Binder edits around a tyrosine of a PadR family regulator

A tyrosine on one of the target's helices was the most distinctive residue of this site, a large aromatic ring among small glycine and alanine neighbors, with arginines and lysines around the edges. The target was a PadR family transcriptional regulator from Nitrospirillum amazonense. Every structure and outcome here was computed, and none rests on a binding measurement.

Target sequence: MVRDTIGSFEKLVLSAVHRLAGQGYAVSIVDEIEKRTAQAPNPGAVYATLDRLQKKGFISSRLGEPTAERGGRRKRFYAIEAPGIRAMAAAQEIDRKLWDLAEVTI

Starting minibinder, 79 residues: GKKYTFTGTITDKPNGDDYIEEYVFDIMEEFLENYDDDDDEIDEVMEEVYDQIKEQVEAALENSDGDDEITFEVEVEVD

Folding the sequences together gives this model.
């Protein structure tokens, strides 16, 4: 039985979308996750997660303008929505409680 | 399993980073529009689809010998 409204990987993707402040596209979101975690995520999994988060209304997307540097192709940019902000904040609070350990230093 | 066939054309070779991956993601968007099974296994499917598409696109580009326009066909099989 699943108790978490967003899973661990959804948290990674959603936080990356949020950090990129409406300028994230699939490749840059993959890069942001790798930058922050030092682990390269599977790009297909990232895209599937973006699609799922969009269907849930946690993020939205728009097509950007074509650029000559990209052969005239348009990028799809993702932005976090209010429900996504709330879901991320709830997940961060749960993580904060899990990591709120006694002050023990090794 | 189910087979999906996509055709693509690359008309400008990139000078920027990530061009191939962006093209792969464009094809994946078309795949999702045509994929009619969105249950719990979608993440595993999308991982396999990305790798299949990328491999075929890279092979097509490698075999082009510098052509300005590359037309290819990607076949994806899903269990």
């Amino acid at each position: 039985m699943v108790r978490d409204t967003i899973g661990s990987f959804e948290k990674l993707v959603l936080s990356a979308v949020h950090r990129l402040a409406g300028q994230g596209y699939a490749v840059s979101i993959v890069d942001e996750i790798e930058k922050r975690t030092a682990q390269a995520p599977n790009p297909g999994a990232v895209y599937a997660t973006l699609d799922r988060l969009q269907k849930k209304g946690f993020i939205s997307s728009r097509l950007g303008e074509p650029t000559a540097e990209r052969g005239g192709r348009r990028k799809r940019f993702y932005a976090i929505e209010a429900p996504g902000i709330r879901a991320m904040a709830a997940a961060q609070e749960i993580d904060r409680k899990l990591w709120d350990l006694a002050e023990v230093t090794i | 399993g189910k087979k999906y066939t996509f055709t693509g054309t690359i008309t400008d070779k990139p000078n920027g980073d990530d061009y191939i991956e962006e093209y792969v993601f464009d094809i994946m968007e078309e795949f999702l529009e045509n994929y009619d099974d969105d249950d719990d296994e979608i993440d595993e499917v999308m991982e396999e689809v990305y790798d299949q598409i990328k491999e075929q696109v890279e092979a097509a580009l490698e075999n082009s010998d510098g052509d300005d326009e590359i037309t290819f066909e990607v076949e994806v099989e899903v269990d």

The binder met the target with two helices. On the first, F25, M28 and L32 surrounded that tyrosine, target Y47, while E22, D26 and E29 paired with target R70, R73 and R76. On the second, M46, E47 and Y50 lay along the target's stretch from N42 to A48, and D43 paired with target R52. All edits were to the binder, and each mutant was made from and compared with the running best, at first the starting design.

D18R+E22Q was computed to make little difference. On the first helix, D18 had only grazed target V27, whereas the arginine lay against it and formed a salt bridge with target D31. Q22 gave up the bridge to target R70 and rested on target Y25 and V27, while binder D26 picked up R70. Binder Y23 and Y50 lost touch with target R73 and G44, respectively. The gains and losses may have canceled, and the starting design stayed.

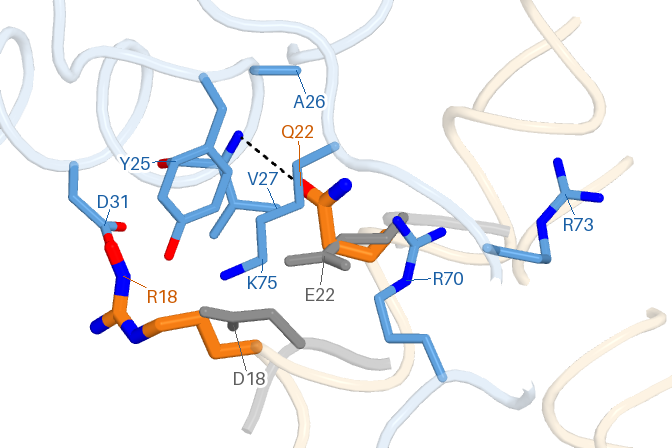
D18R+E22Q with target V27, D31 and R70, showing old side chains in gray, new ones in orange and target residues in blue. Dashes in these pictures mark polar contacts in a single prediction; the text goes by what most predictions agree on, which may be fewer bonds.

D43N+Y50N+D51L, all on the second helix, was computed to be unfavorable. The edits removed the charge that paired with target R52, the ring that covered target P43 and G44, and an aspartate that brushed target N42. The mutant could not be placed reliably on the target, so its new contacts were unknown and no single edit could be blamed.

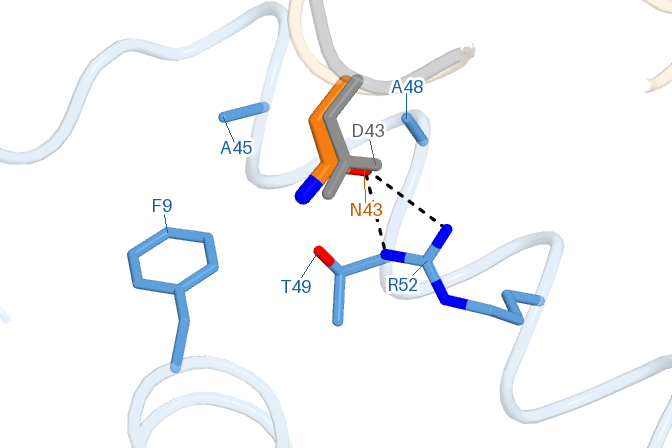
D43N beside target A45, A48 and R52.

For E22D+M28D+E47F, the computed outcome was strongly unfavorable, and no trustworthy complex emerged. Binder E22 had bridged to target R70, M28 had lain on target G44 and Y47, and E47 on target N42 and A45. Putting a carboxylate where methionine had covered an aromatic ring was a plausible cost, since burying a charge strips away its water, but the other edits were not separated from it.

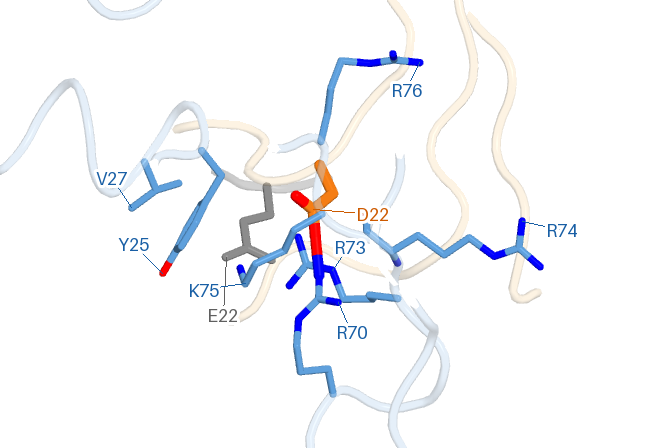
E22D near target R70, R73 and K75.

Y19F+Y50R came out as unfavorable in the computation. Binder Y19, which only skimmed target R73, lost its hydroxyl, and the ring over target P43 and G44 became a flexible, charged chain. Proline and glycine offer arginine no charge to pair with, which may have mattered, though the binding mode was too uncertain to show it.

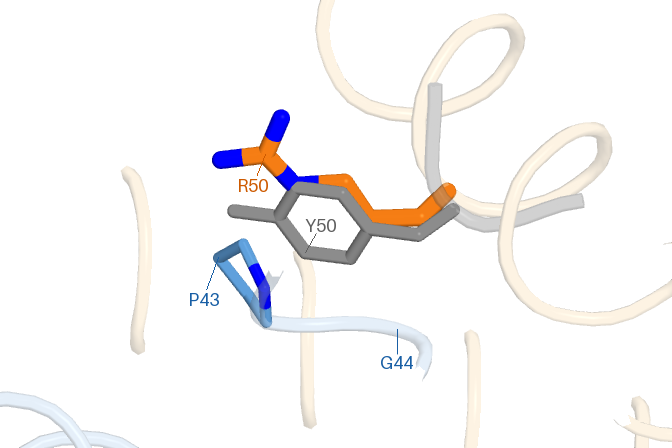
Y50R next to target P43 and G44.

E22V+L32I was also computed to be unfavorable. V22 touched target R70 and R73 but could not make the salt bridge that glutamate had, and I32 kept leucine's contacts with target Y47 and D51. Besides the lost charge, both new side chains branch close to the backbone, which helices tend to tolerate less well, so part of the cost may have lain within the binder.

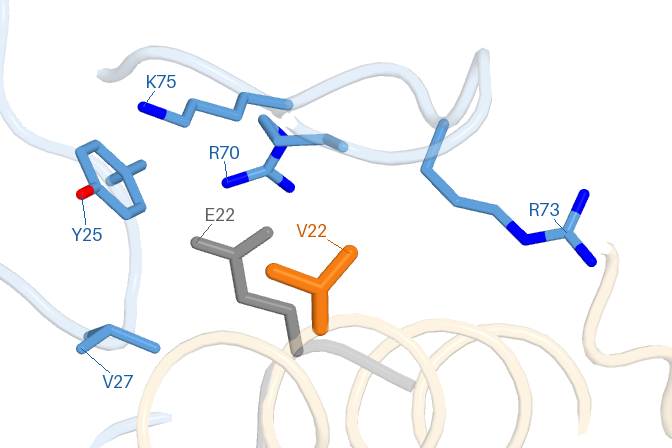
E22V among target R70, R73 and K75.

D18E left the computed result about level. Where aspartate had hardly reached target V27, the longer glutamate lay against target Y25, V27 and R70, hydrogen-bonded to Y25 and formed salt bridges with R70 and K75. Neighboring binder residues gained contacts too. The richer network brought no clear benefit, perhaps because exposed polar groups are already well satisfied by water, and the edit was not kept.

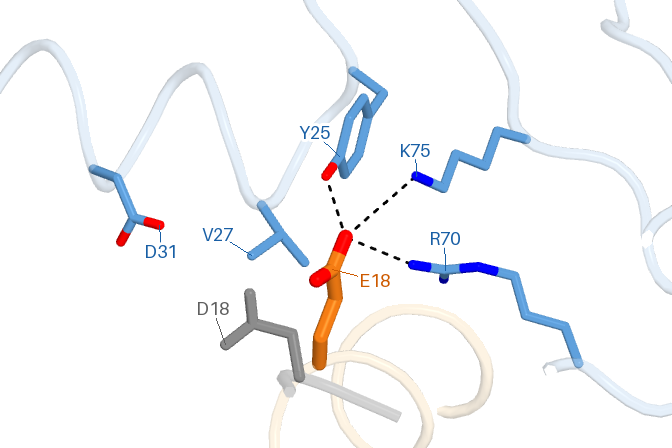
D18E with target Y25, V27, R70 and K75.

With Y23F+Y50F, the computed effect was close to neutral. Each ring lost its hydroxyl and kept its partners, F23 on target R73 and F50 on target P43 and G44, which suggested that neither hydroxyl was essential. Elsewhere, binder E22 gained a bridge to target K75, while binder D37 came near the like charge of target D51. The running best did not change.

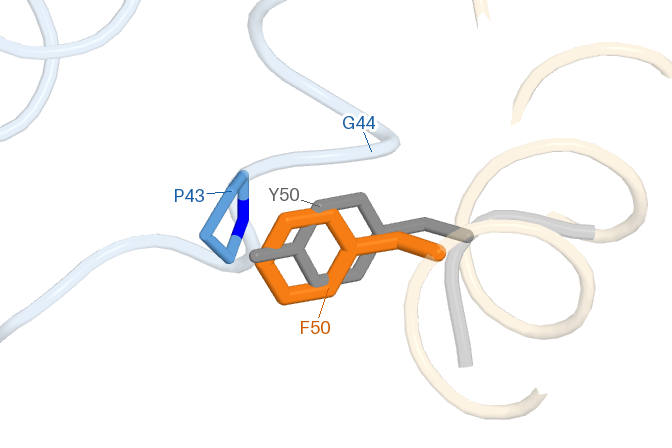
Y50F over target P43 and G44.

Y19G+M46Q was computed to be highly unfavorable, with no dependable fit to the target. Binder Y19 had made only a glancing contact with target R73, but glycine in its place could have loosened the first helix. M46 had rested on the methyl group of target A48, a poor partner for glutamine's polar amide. Either change could have accounted for the drop.

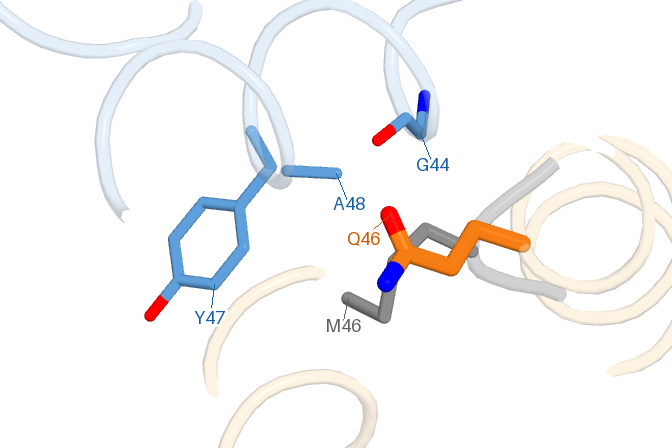
M46Q facing target G44, Y47 and A48.

The computation judged E21V+Y50F unfavorable. On the first helix, V21 settled against target V27, which glutamate had just brushed, and F50 kept its place on target P43 and G44. Binder D37 again approached target D51, as it had in a neutral mutant, so the contacts did not explain the loss. Y50F had been tolerated alongside Y23F, which cast suspicion on the valine without proving it responsible.

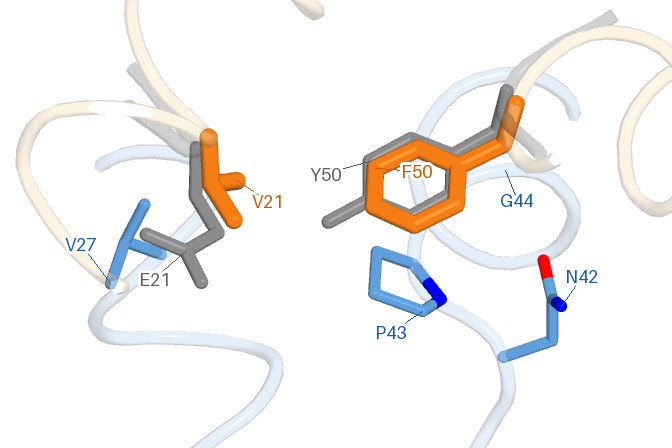
E21V+Y50F with target V27, P43 and G44.

F25Y had no appreciable computed effect. The phenylalanine, in the middle of the first helix, had fitted among target A26, V27, P43 and Y47. Tyrosine held on to A26 and Y47 but let go of V27 and P43. This mostly nonpolar patch seemed to accept the hydroxyl without rewarding it, and F25 stayed.

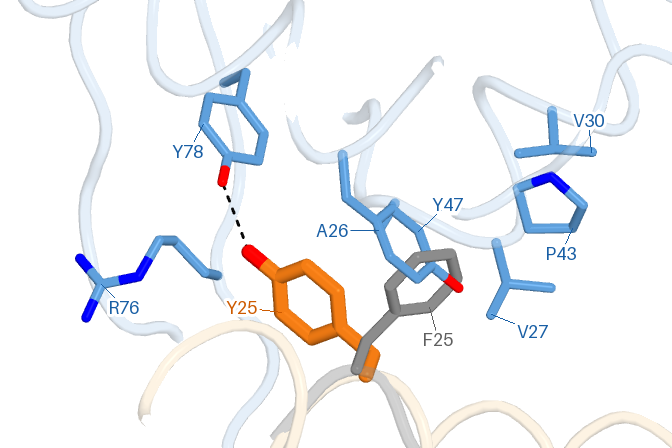
F25Y among target A26, V27, P43 and Y47.

D26E+I42V+D43A was likewise computed to be neutral and was not carried forward. E26 preserved the salt bridge with target R73. On the second helix, V42 and A43 only grazed target A48, and the bridge from binder D43 to target R52 disappeared. That bridge therefore looked dispensable, although a new contact between binder E22 and target K75 could have offset its loss.

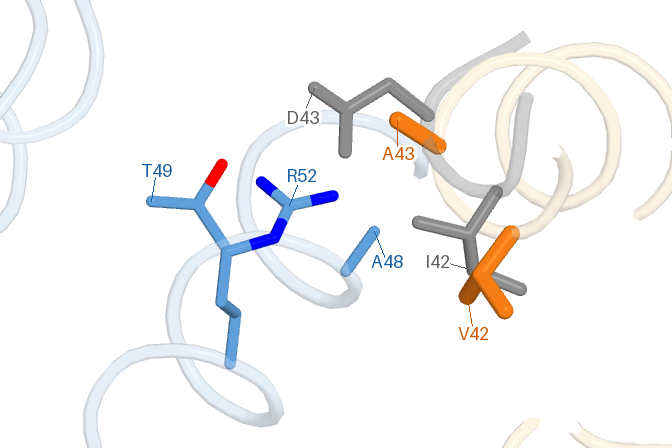
I42V+D43A near target A48 and R52.

M46K+E47K was computed to be very unfavorable. Lysines replaced the binder residues that had lain on target A48 and on target N42 and A45, and the complex could no longer be modelled with confidence. This small, uncharged surface flanked by target R52 would plausibly resist two positive charges, though their separate effects were unknown.

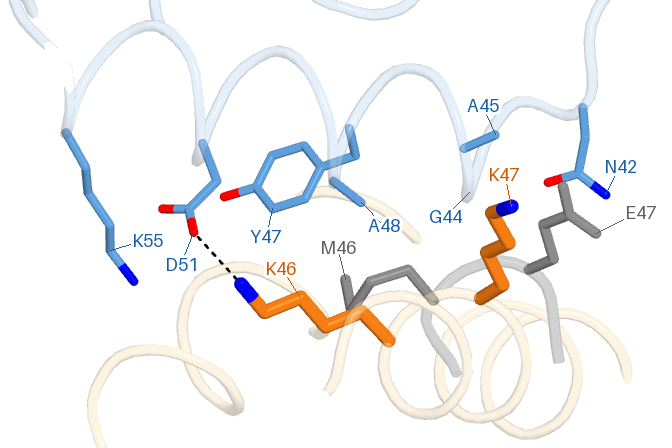
M46K+E47K opposite target N42, A45 and A48.

For L32H+Y50D, the computed change was unfavorable. H32 touched target Y47 and D51 just as leucine had, while D50 kept target P43 and lost G44. New salt bridges from binder E22 and D26 to target K75 and R70 did not make up the difference. Trading a broad ring for a small charge over proline was a likely cost, but histidine may have contributed.

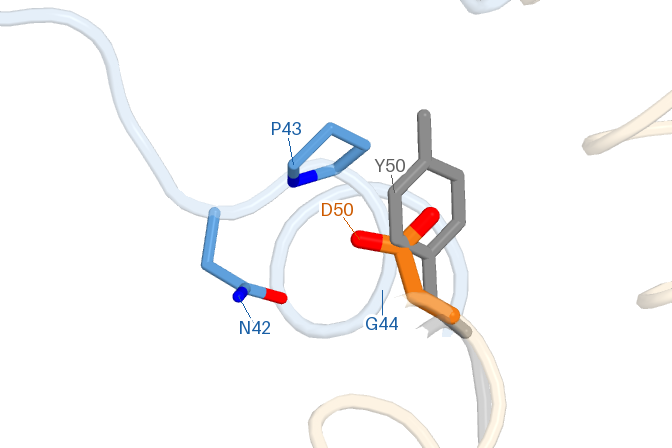
Y50D beside target P43 and G44.

E21H+M46Y was computed to be unfavorable as well, and its position on the target was unresolved. Binder E21 had scarcely touched target V27, whereas M46 had sat directly on target A48. A rigid tyrosine may have fitted that shallow surface less readily than flexible methionine, though the histidine's share could not be told apart.

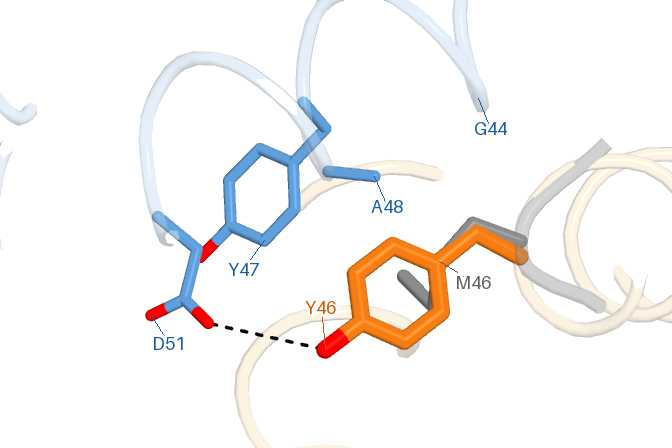
M46Y against target G44, Y47 and A48.

E22D+Y23F+I42L was computed to be favorable and became the running best. The shorter D22 paired with target K75 in place of R70, and F23 stayed on target R73. L42 made firm contact with target A48, which isoleucine had only skimmed. Binder E21 also settled on target V27, while Y50 lost target G44. Leucine's closer fit and greater ease in a helix offered a reasonable explanation, but no edit was tested alone. E22D had also been part of a strongly unfavorable mutant, which showed how much an edit's companions could matter.

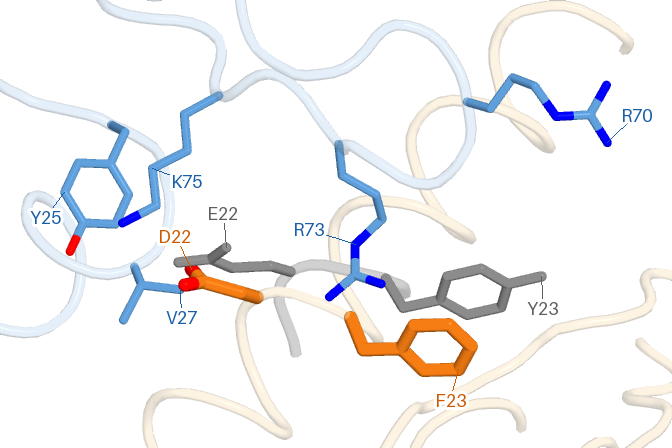
E22D+Y23F with target R70, R73 and K75.

On that background, L32R was computed to be favorable and was carried forward. Leucine had lain against both target Y47 and the charged D51. Arginine kept the contact with the ring and added a salt bridge to D51, despite coming near the positive target K55. Binder D37 no longer sat close to target D51, and binder L42 and D43 gained contacts with target D51 and A48, respectively. This single edit suggested that the position suited a long chain with a positive tip, a combination that neither isoleucine nor histidine had offered.

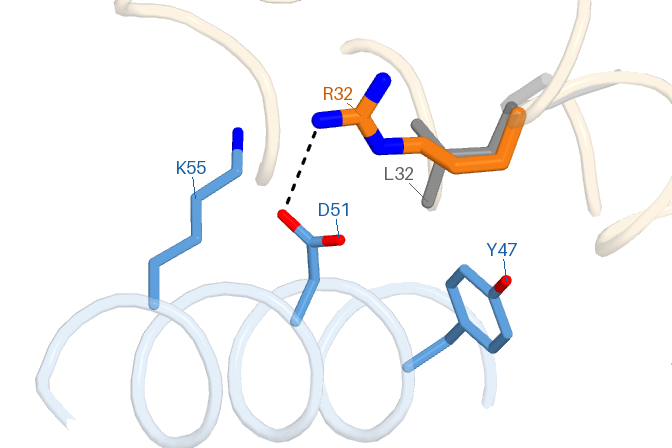
L32R with target Y47, D51 and K55.

The computed effect of D43T+E69I was favorable, making it the new running best. Binder D43 had touched target A48 and bridged to R52, and threonine exchanged both for a contact with target A45, a small nonpolar partner suited to its methyl group. Position 69, on the binder's second strand, had no lasting contact with the target before or after. Isoleucine suits strands and might have steadied the fold, so the gain could not be assigned to either edit.

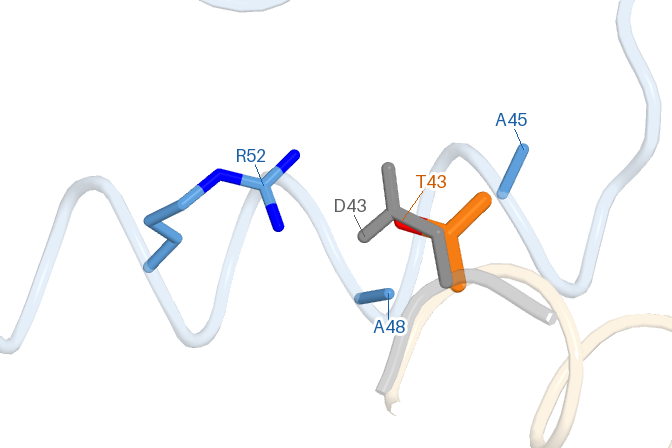
D43T near target A45, A48 and R52.

D18S+V24S was computed to be sharply unfavorable and yielded no reliable complex. In the running best, D18 lay on target V27 near the like charge of target D31, while V24 made no regular contact with the target. Two serines may have weakened the first helix or its packing within the binder.

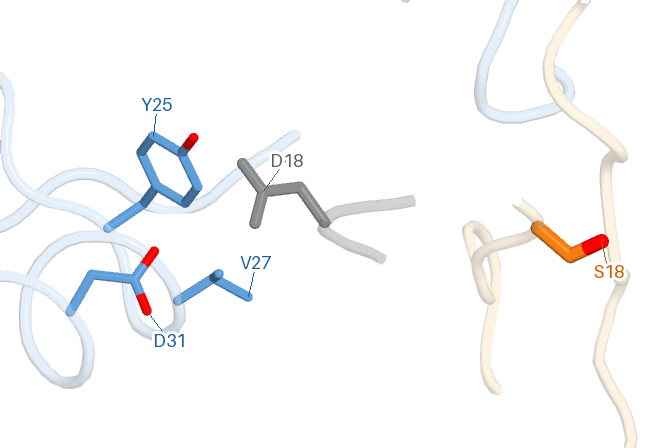
D18S with target Y25, V27 and D31, the mutant laid onto the earlier design's pose.

D18S+D39E was computed to be unfavorable. Serine removed the like-charge pairing with target D31 but largely lost hold of target V27. On the second helix, E39 formed a salt bridge with target K55, where aspartate had had no steady partner. The apparent improvement in charges did not pay off, possibly because of the reduced contact with V27, though neither edit was isolated.

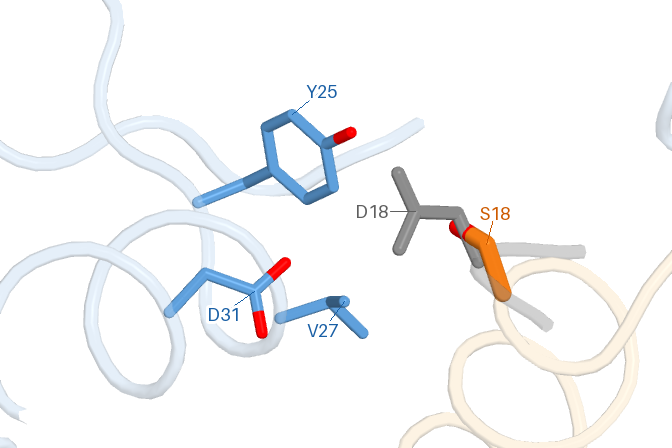
D18S beside target Y25, V27 and D31.

The best design overall was therefore E22D+Y23F+L32R+I42L+D43T+E69I. It was computed to be far more favorable than the start, with a confidently predicted interface.

Final sequence: GKKYTFTGTITDKPNGDDYIEDFVFDIMEEFRENYDDDDDELTEVMEEVYDQIKEQVEAALENSDGDDIITFEVEVEVD

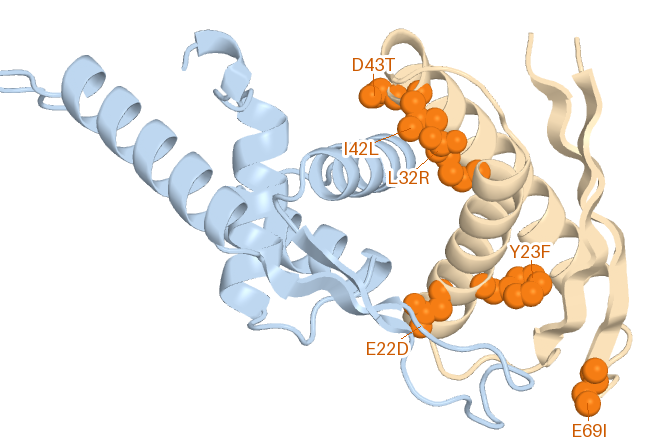
The whole final complex, with the target in pale blue, the binder in pale orange and the side chains that differ from the start as orange spheres.

The predictions favored a binder that enclosed target Y47, with an aromatic ring at position 25, methionines at 28 and 46, and an arginine at 32 that also reached target D51. That arginine was the only gain traced to a single edit. Along the second helix they favored leucine at 42 on target A48, threonine at 43 on A45, glutamate at 47 on N42 and A45, and an aromatic ring at 50 on P43. At the edge, acidic residues at 22, 26 and 29 matched target K75, R70, R73 and R76, while position 18 accepted aspartate, glutamate or arginine near target V27.

The predictions argued against a charge at 28, against lysine, glutamine or tyrosine at 46, against replacing the glutamate at 47 or the ring at 50, and against glycine, serine or added valine in the first helix, although all of this came from combined edits. Extra salt bridges at the rim did not by themselves promise better predicted binding, and the charge that clearly helped came on a side chain that also covered the target's tyrosine.